# Shaping a minibinder against ginseng ribonuclease 1

Our target is ribonuclease 1 from Panax ginseng, with this sequence: GVQKTEVEATSTVPAQKLYAGLLLDIDDILPKAFPQAIKSSEIIEGDGGVGTVKLVTLGEASQFNTMKQRIDAIDKDALTYTYSIIGGDILLDIIESIVNHFTIVPTPDGGSIVKNTTIYNTIGDAVIPEENIKDATEKAGLIFKAVEAYLLAN

The site combines a helix near the end of the chain with a second helix and nearby loops, forming a hydrophobic patch with charged edges.

We begin with a helical binder of 68 residues: SQEEELEGKNYTERELIEMIKTAKAFLDALRELKRKQGPANERIISMLIEFTKEYIEALERELRRVRQ

Predicted structure:
Amino acid sequence: GVQKTEVEATSTVPAQKLYAGLLLDIDDILPKAFPQAIKSSEIIEGDGGVGTVKLVTLGEASQFNTMKQRIDAIDKDALTYTYSIIGGDILLDIIESIVNHFTIVPTPDGGSIVKNTTIYNTIGDAVIPEENIKDATEKAGLIFKAVEAYLLAN
Amino acid sequence: SQEEELEGKNYTERELIEMIKTAKAFLDALRELKRKQGPANERIISMLIEFTKEYIEALERELRRVRQ
């Protein structure tokens, strides 16, 4: 089955800088800024562009150990980015994939709005408990604020 | 634990010093965000501040271990 979330957040970071930090350069930034969430990220297939598969080792703030991510789409002009979680214990044996779509929009004051749509594709008719979706959404918020703080400090 | 993971990585004294410096700058940025945003996002930013403080303490403990 399919379960979906949509979230939106504002930032004082300019849209191009936020896009680069949050989406393009996150493998370098996140282990430095928030190692409790992400210890490391390693390309296991591809060159960093569309089709790349990464193995992410999660930190002690996570109840999970690993996730495997595939980059599905990058559009640097539209500031859109799509990646999927396609493996790891984070899928709870009931999730086939999790698709994350991002759009970053510049605002007139020089900041940005981040829009994230997450689609959970479950195996068969399995249903992800709402508390797990809430927890995942909160962790995404932590990641966003950590990257934002890092970009403001650097 | 964070201490066990840091020990297992065998960071040098110089690496730990730079990691502490970076983490402290990040903590300062989080405190500034908390001040600027007021009650908005307070829970999330406070959780990040606490995680970062714990990480700095683990780094400082590992630095003391390496210096022995």

Every structure here is predicted, and every verdict on binding is computed from those structures rather than measured. Each replacement is made in the binder and judged against the working design, the best so far.

## Q to S at position 2, N to S at 10, A to I at 25, L to Y at 33

These four replacements leave the modelled interface about level. Originally, binder Q2 contacts target E60 and binder L33 meets target A149, while the other two lack steady partners. The new pose is too uncertain to interpret, and we keep the starting design.

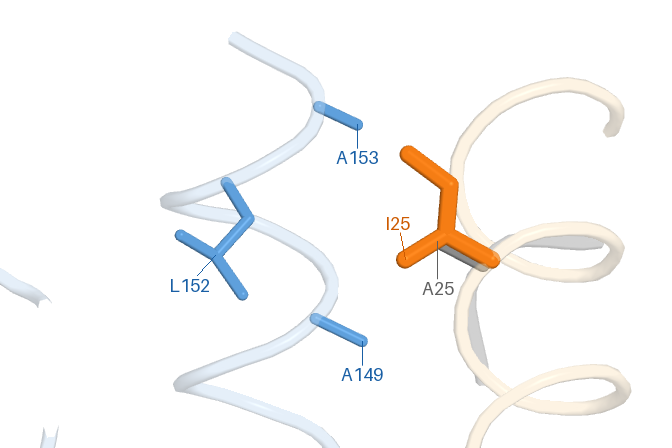
A to I at position 25 near target A149, L152 and A153, with the old binder overlaid, the old side chain gray, the new orange and the target blue. Dashes in these pictures mark polar contacts in a single prediction; a bond that most other predictions lack is treated as absent in the text.

## L to M at position 33

With this replacement, the modelled interface improves greatly. Leucine touches only target A149, whereas methionine also lies against K145 and E148. Its longer, flexible chain plausibly reaches the carbon portions of those charged residues. This becomes the working design.

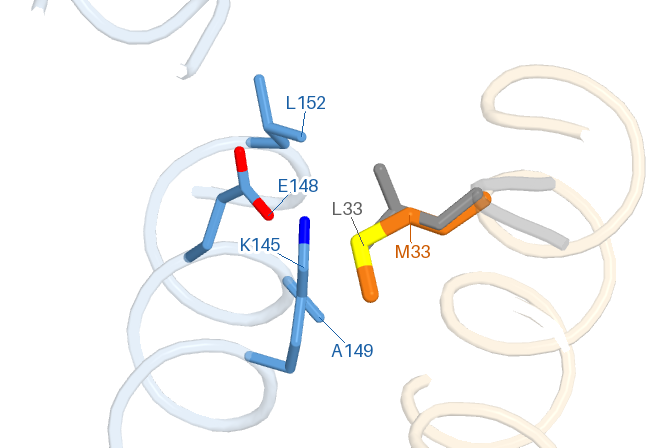
L to M at position 33, with target K145, E148, A149 and L152.

## T to Q at position 22, A to Q at 23, Q to E at 37, F to W at 51

The modelled interface improves, and we carry all four forward. Binder position 23, previously unengaged, now hydrogen bonds to the backbone of target K32 and A33. Binder E37 trades hydrogen bonds with target K145 and E148 for a salt bridge to K145, despite E148's like charge.

Binder W51 keeps target F34 and A61 and adds L142, while position 22 still has no steady partner. We cannot credit any one replacement from this comparison.

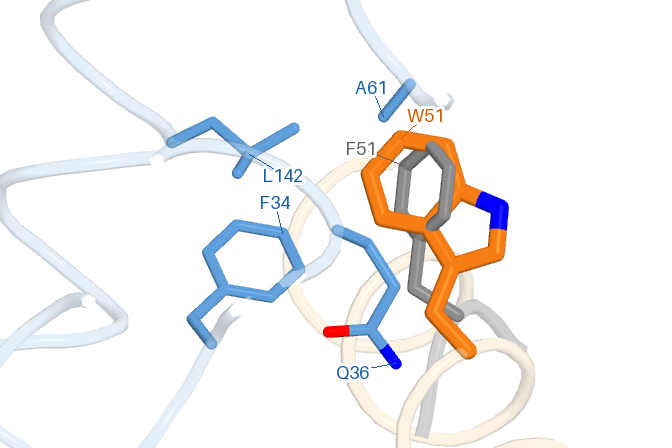
F to W at position 51, with target F34, Q36, A61 and L142.

## E to L at position 5

Here the modelled interface holds steady, so the working design stands. Glutamate forms a salt bridge with target K39 but sits near negative E60. Leucine instead rests on target P35 and Q36, apparently an even exchange.

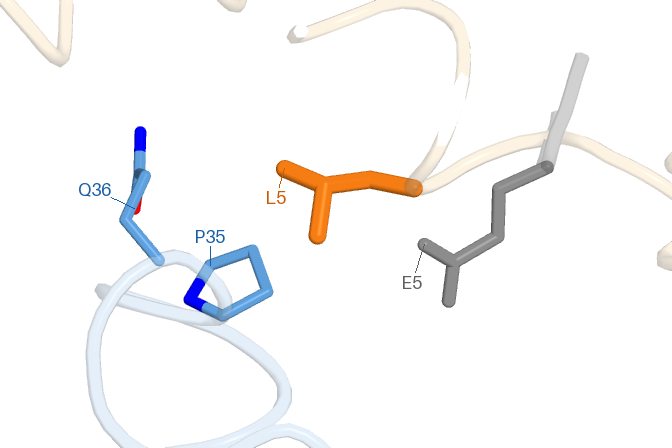
E to L at position 5, old binder overlaid, with target P35 and Q36.

## Q to A at position 23

The modelled interface deteriorates sharply, and we keep glutamine. Alanine's methyl group cannot reproduce the hydrogen bonds to the backbone of target K32 and A33, and no reliable pose emerges. This suggests that contact here helps position the binder.

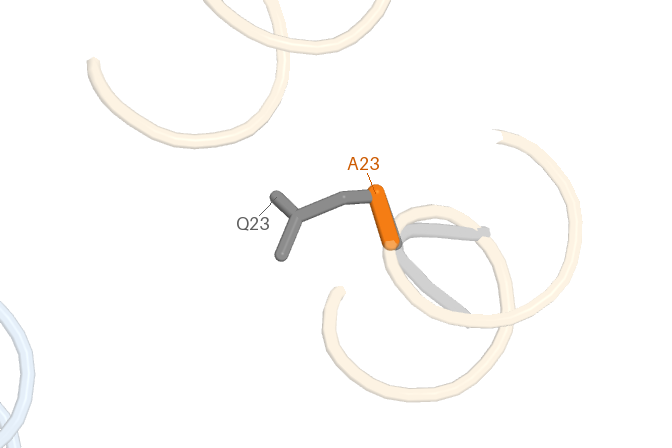
Q to A at position 23, with the old binder laid onto the new pose.

## R to H at position 43

This makes little difference to the modelled interface, so arginine stays. Its salt bridge to target E138 gives way to a glancing touch, while binder I44 and I45 pick up target G141 and K145, respectively. The bridge seems dispensable, or its loss is offset.

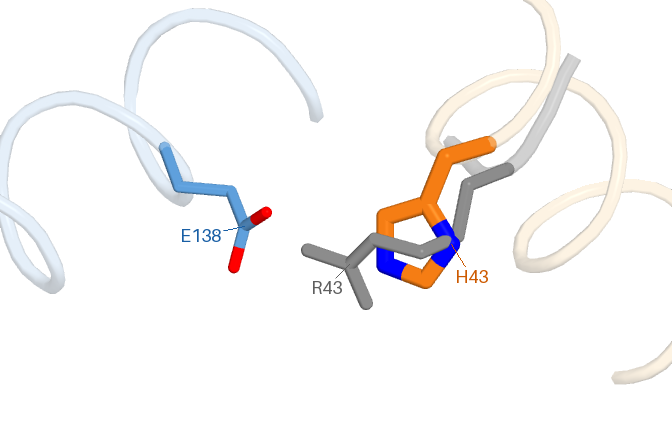
R to H at position 43, beside target E138.

## Q to S at position 2

The modelled interface is essentially unchanged, and we retain glutamine. A backbone hydrogen bond with target E60 disappears, leaving serine grazing Q36 and E60. Binder E5 also loses its bridge to target K39, so neither link looks essential.

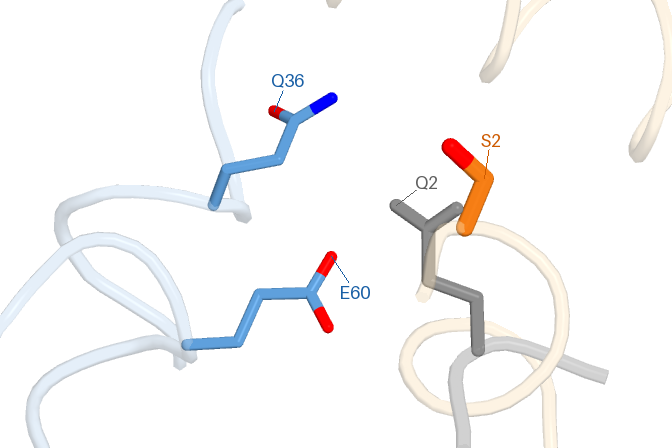
Q to S at position 2, with target Q36 and E60.

## A to F at position 29, L to Q at 48, Y to L at 55

Together, these make the modelled interface deteriorate severely, and none is kept. Beforehand, binder A29 sits against target A149 and A153, binder Y55 against target P35, and binder L48 among target F34, L142, K145 and A146.

Crowding at 29 or burying a polar amide at 48 could be costly. With three changes and no dependable pose, the cause remains open.

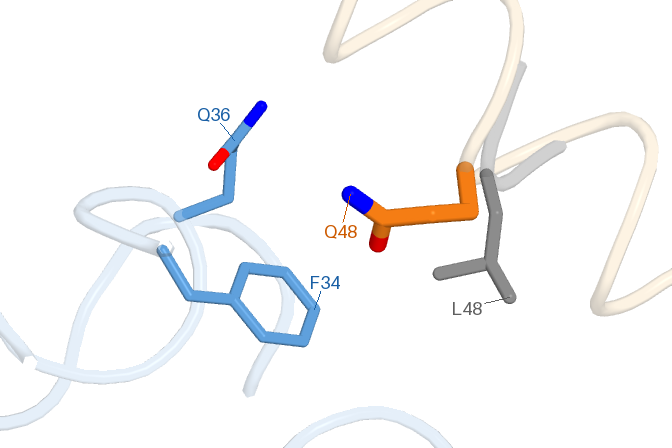
L to Q at position 48, old binder overlaid, with target F34 and Q36.

## Q to L at position 23, R to K at 43, M to F at 47

In this design the modelled interface deteriorates, so we set it aside. Binder F47 settles against target F34 and L142, where methionine only brushed L142. But position 23 loses its hydrogen bonds, position 43 its salt bridge, and binder W51 its contact with target F34 and backbone bond to Q36. Those losses may outweigh the added packing.

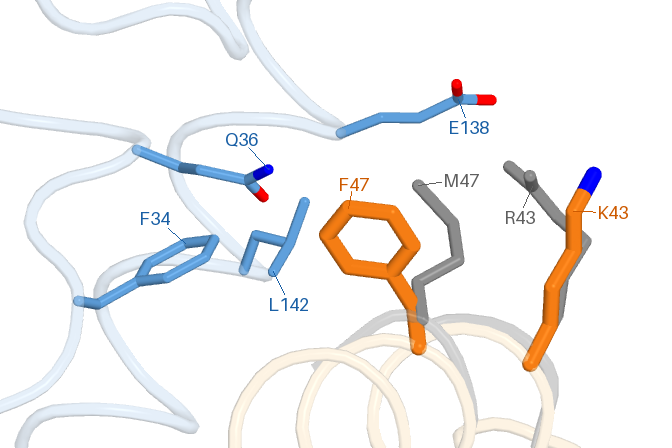
M to F at position 47 and R to K at 43, with target F34, Q36, E138 and L142.

## E to K at position 4, E to L at 5, M to L at 33

The modelled interface improves, giving us a new working design. Binder position 4, formerly without a partner, brings a positive charge just within reach of target E60. Binder L5 exchanges target K39 for P35 and Q36, and binder L33 adds target L152 to E148 and A149.

Removing two negative charges near target E60 may help, although leucine at 5 was neutral alone. Notice also that leucine at 33 now touches more than it did initially, so the preference there probably depends on its surroundings.

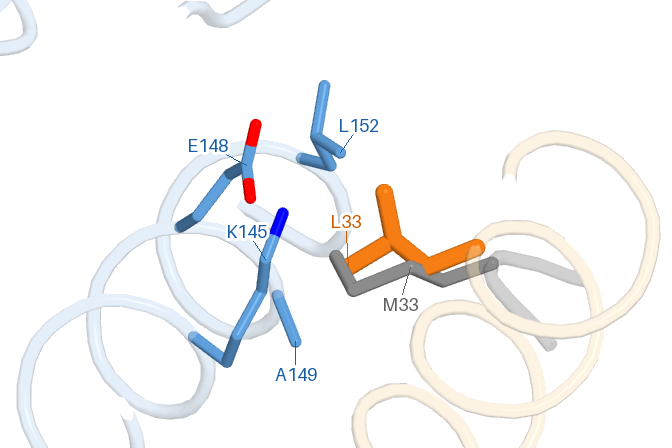
M to L at position 33, with target K145, E148, A149 and L152.

## Q to Y at position 2

With tyrosine, the modelled interface deteriorates, and glutamine remains. Both residues touch and hydrogen bond to target Q36, so local contacts do not explain it. The cost may lie elsewhere: despite some new hydrogen bonds, binder Q23 loses its bond to target A33, and binder L5 loses target Q36.

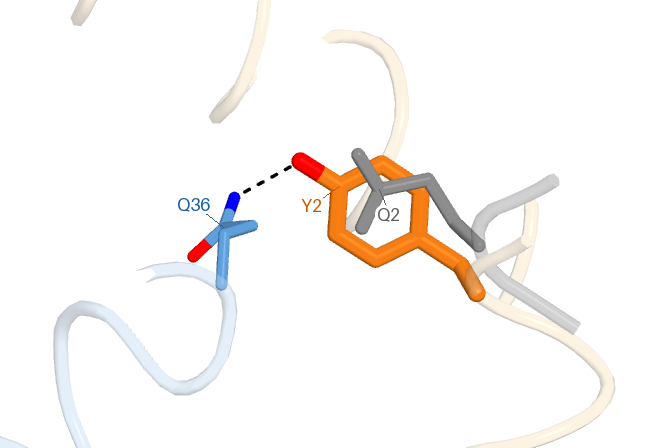
Q to Y at position 2, beside target Q36.

## F to I at position 26

This time the modelled interface improves, and we adopt isoleucine. Phenylalanine contacts target A33, A146, A149 and Y150, while isoleucine meets F34 and Y150. The smaller, branched chain may fit better against those rings, though the contacts alone do not explain the gain.

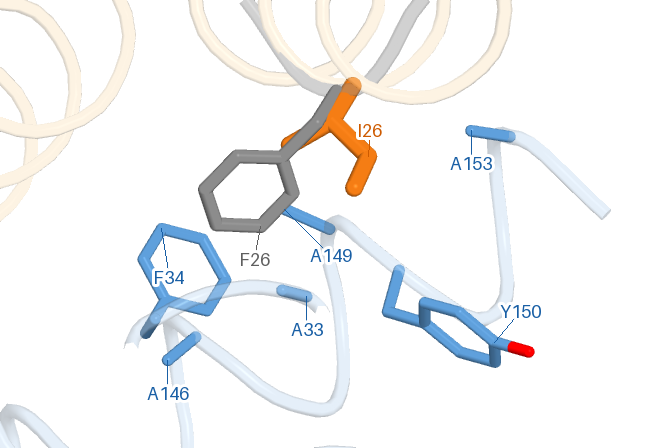
F to I at position 26, with target A33, F34, A146, A149 and Y150.

## Q to W at position 23

We see no clear change in the modelled interface, and keep glutamine. Tryptophan swaps the hydrogen bond to target A33 for packing against K32, A33 and P35, while binder W51 and Y55 lose contacts. Its broad ring may compensate in a way that alanine and leucine do not.

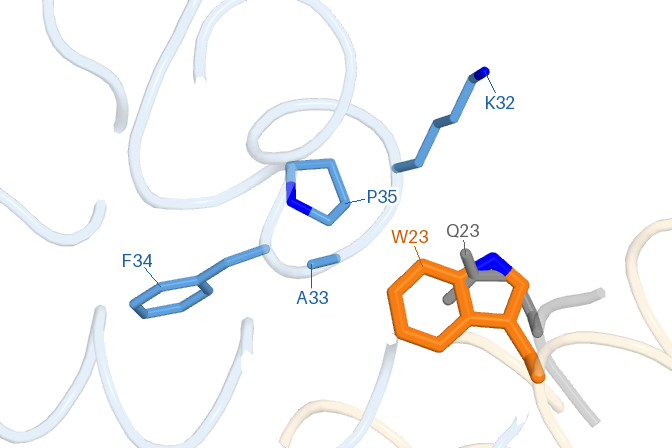
Q to W at position 23, with target K32, A33, F34 and P35.

## W to F at position 51

The modelled interface comes out about the same, so tryptophan stays. Phenylalanine preserves contact with target Q36 and A61, including the backbone hydrogen bond, and exchanges A37 and L142 for F34. Either aromatic ring seems adequate.

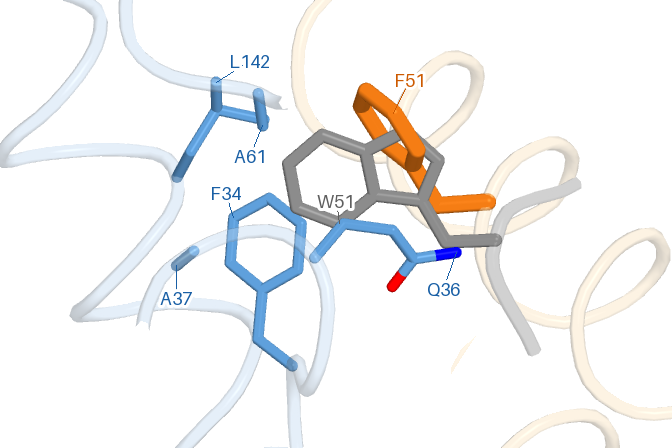
W to F at position 51, with target F34, Q36, A37, A61 and L142.

## What this target wants from a binder

The best design overall has a confidently modelled interface that improves greatly on the start. Here is its sequence: SQEKLLEGKNYTERELIEMIKQQKAILDALRELKRKEGPANERIISMLIEWTKEYIEALERELRRVRQ

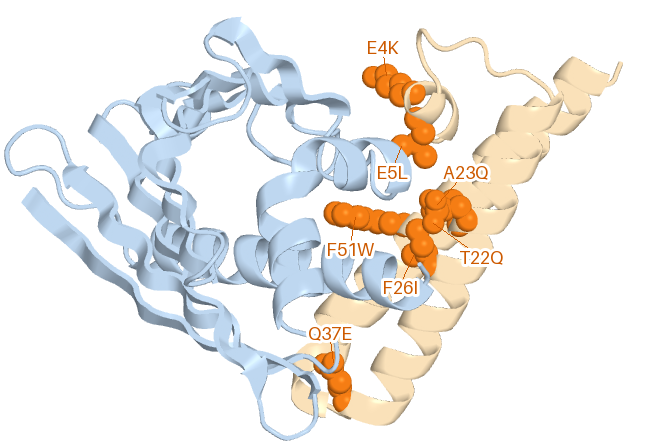
The whole final complex, with the target pale blue, the binder pale orange and side chains that differ from the start as orange spheres.

The predictions favor a hydrophobic center, with binder I26, L30, I44 and L48 covering target F34, L142, A146, A149 and Y150. Beside it, they favor an aromatic ring at binder position 51 and leucine or methionine at 33, depending on context. Position 23 does best when it engages the target around A33, through glutamine's hydrogen bonding or tryptophan's packing.

At the edges, binder K4 and E37 complement target E60 and K145, though both are supported only by combined replacements. The predictions argue against alanine at 23 and tyrosine at 2, and prefer isoleucine to phenylalanine at 26. More tentatively, they discourage combining bulk at 29 with a polar residue at 48 and loss of the ring at 55.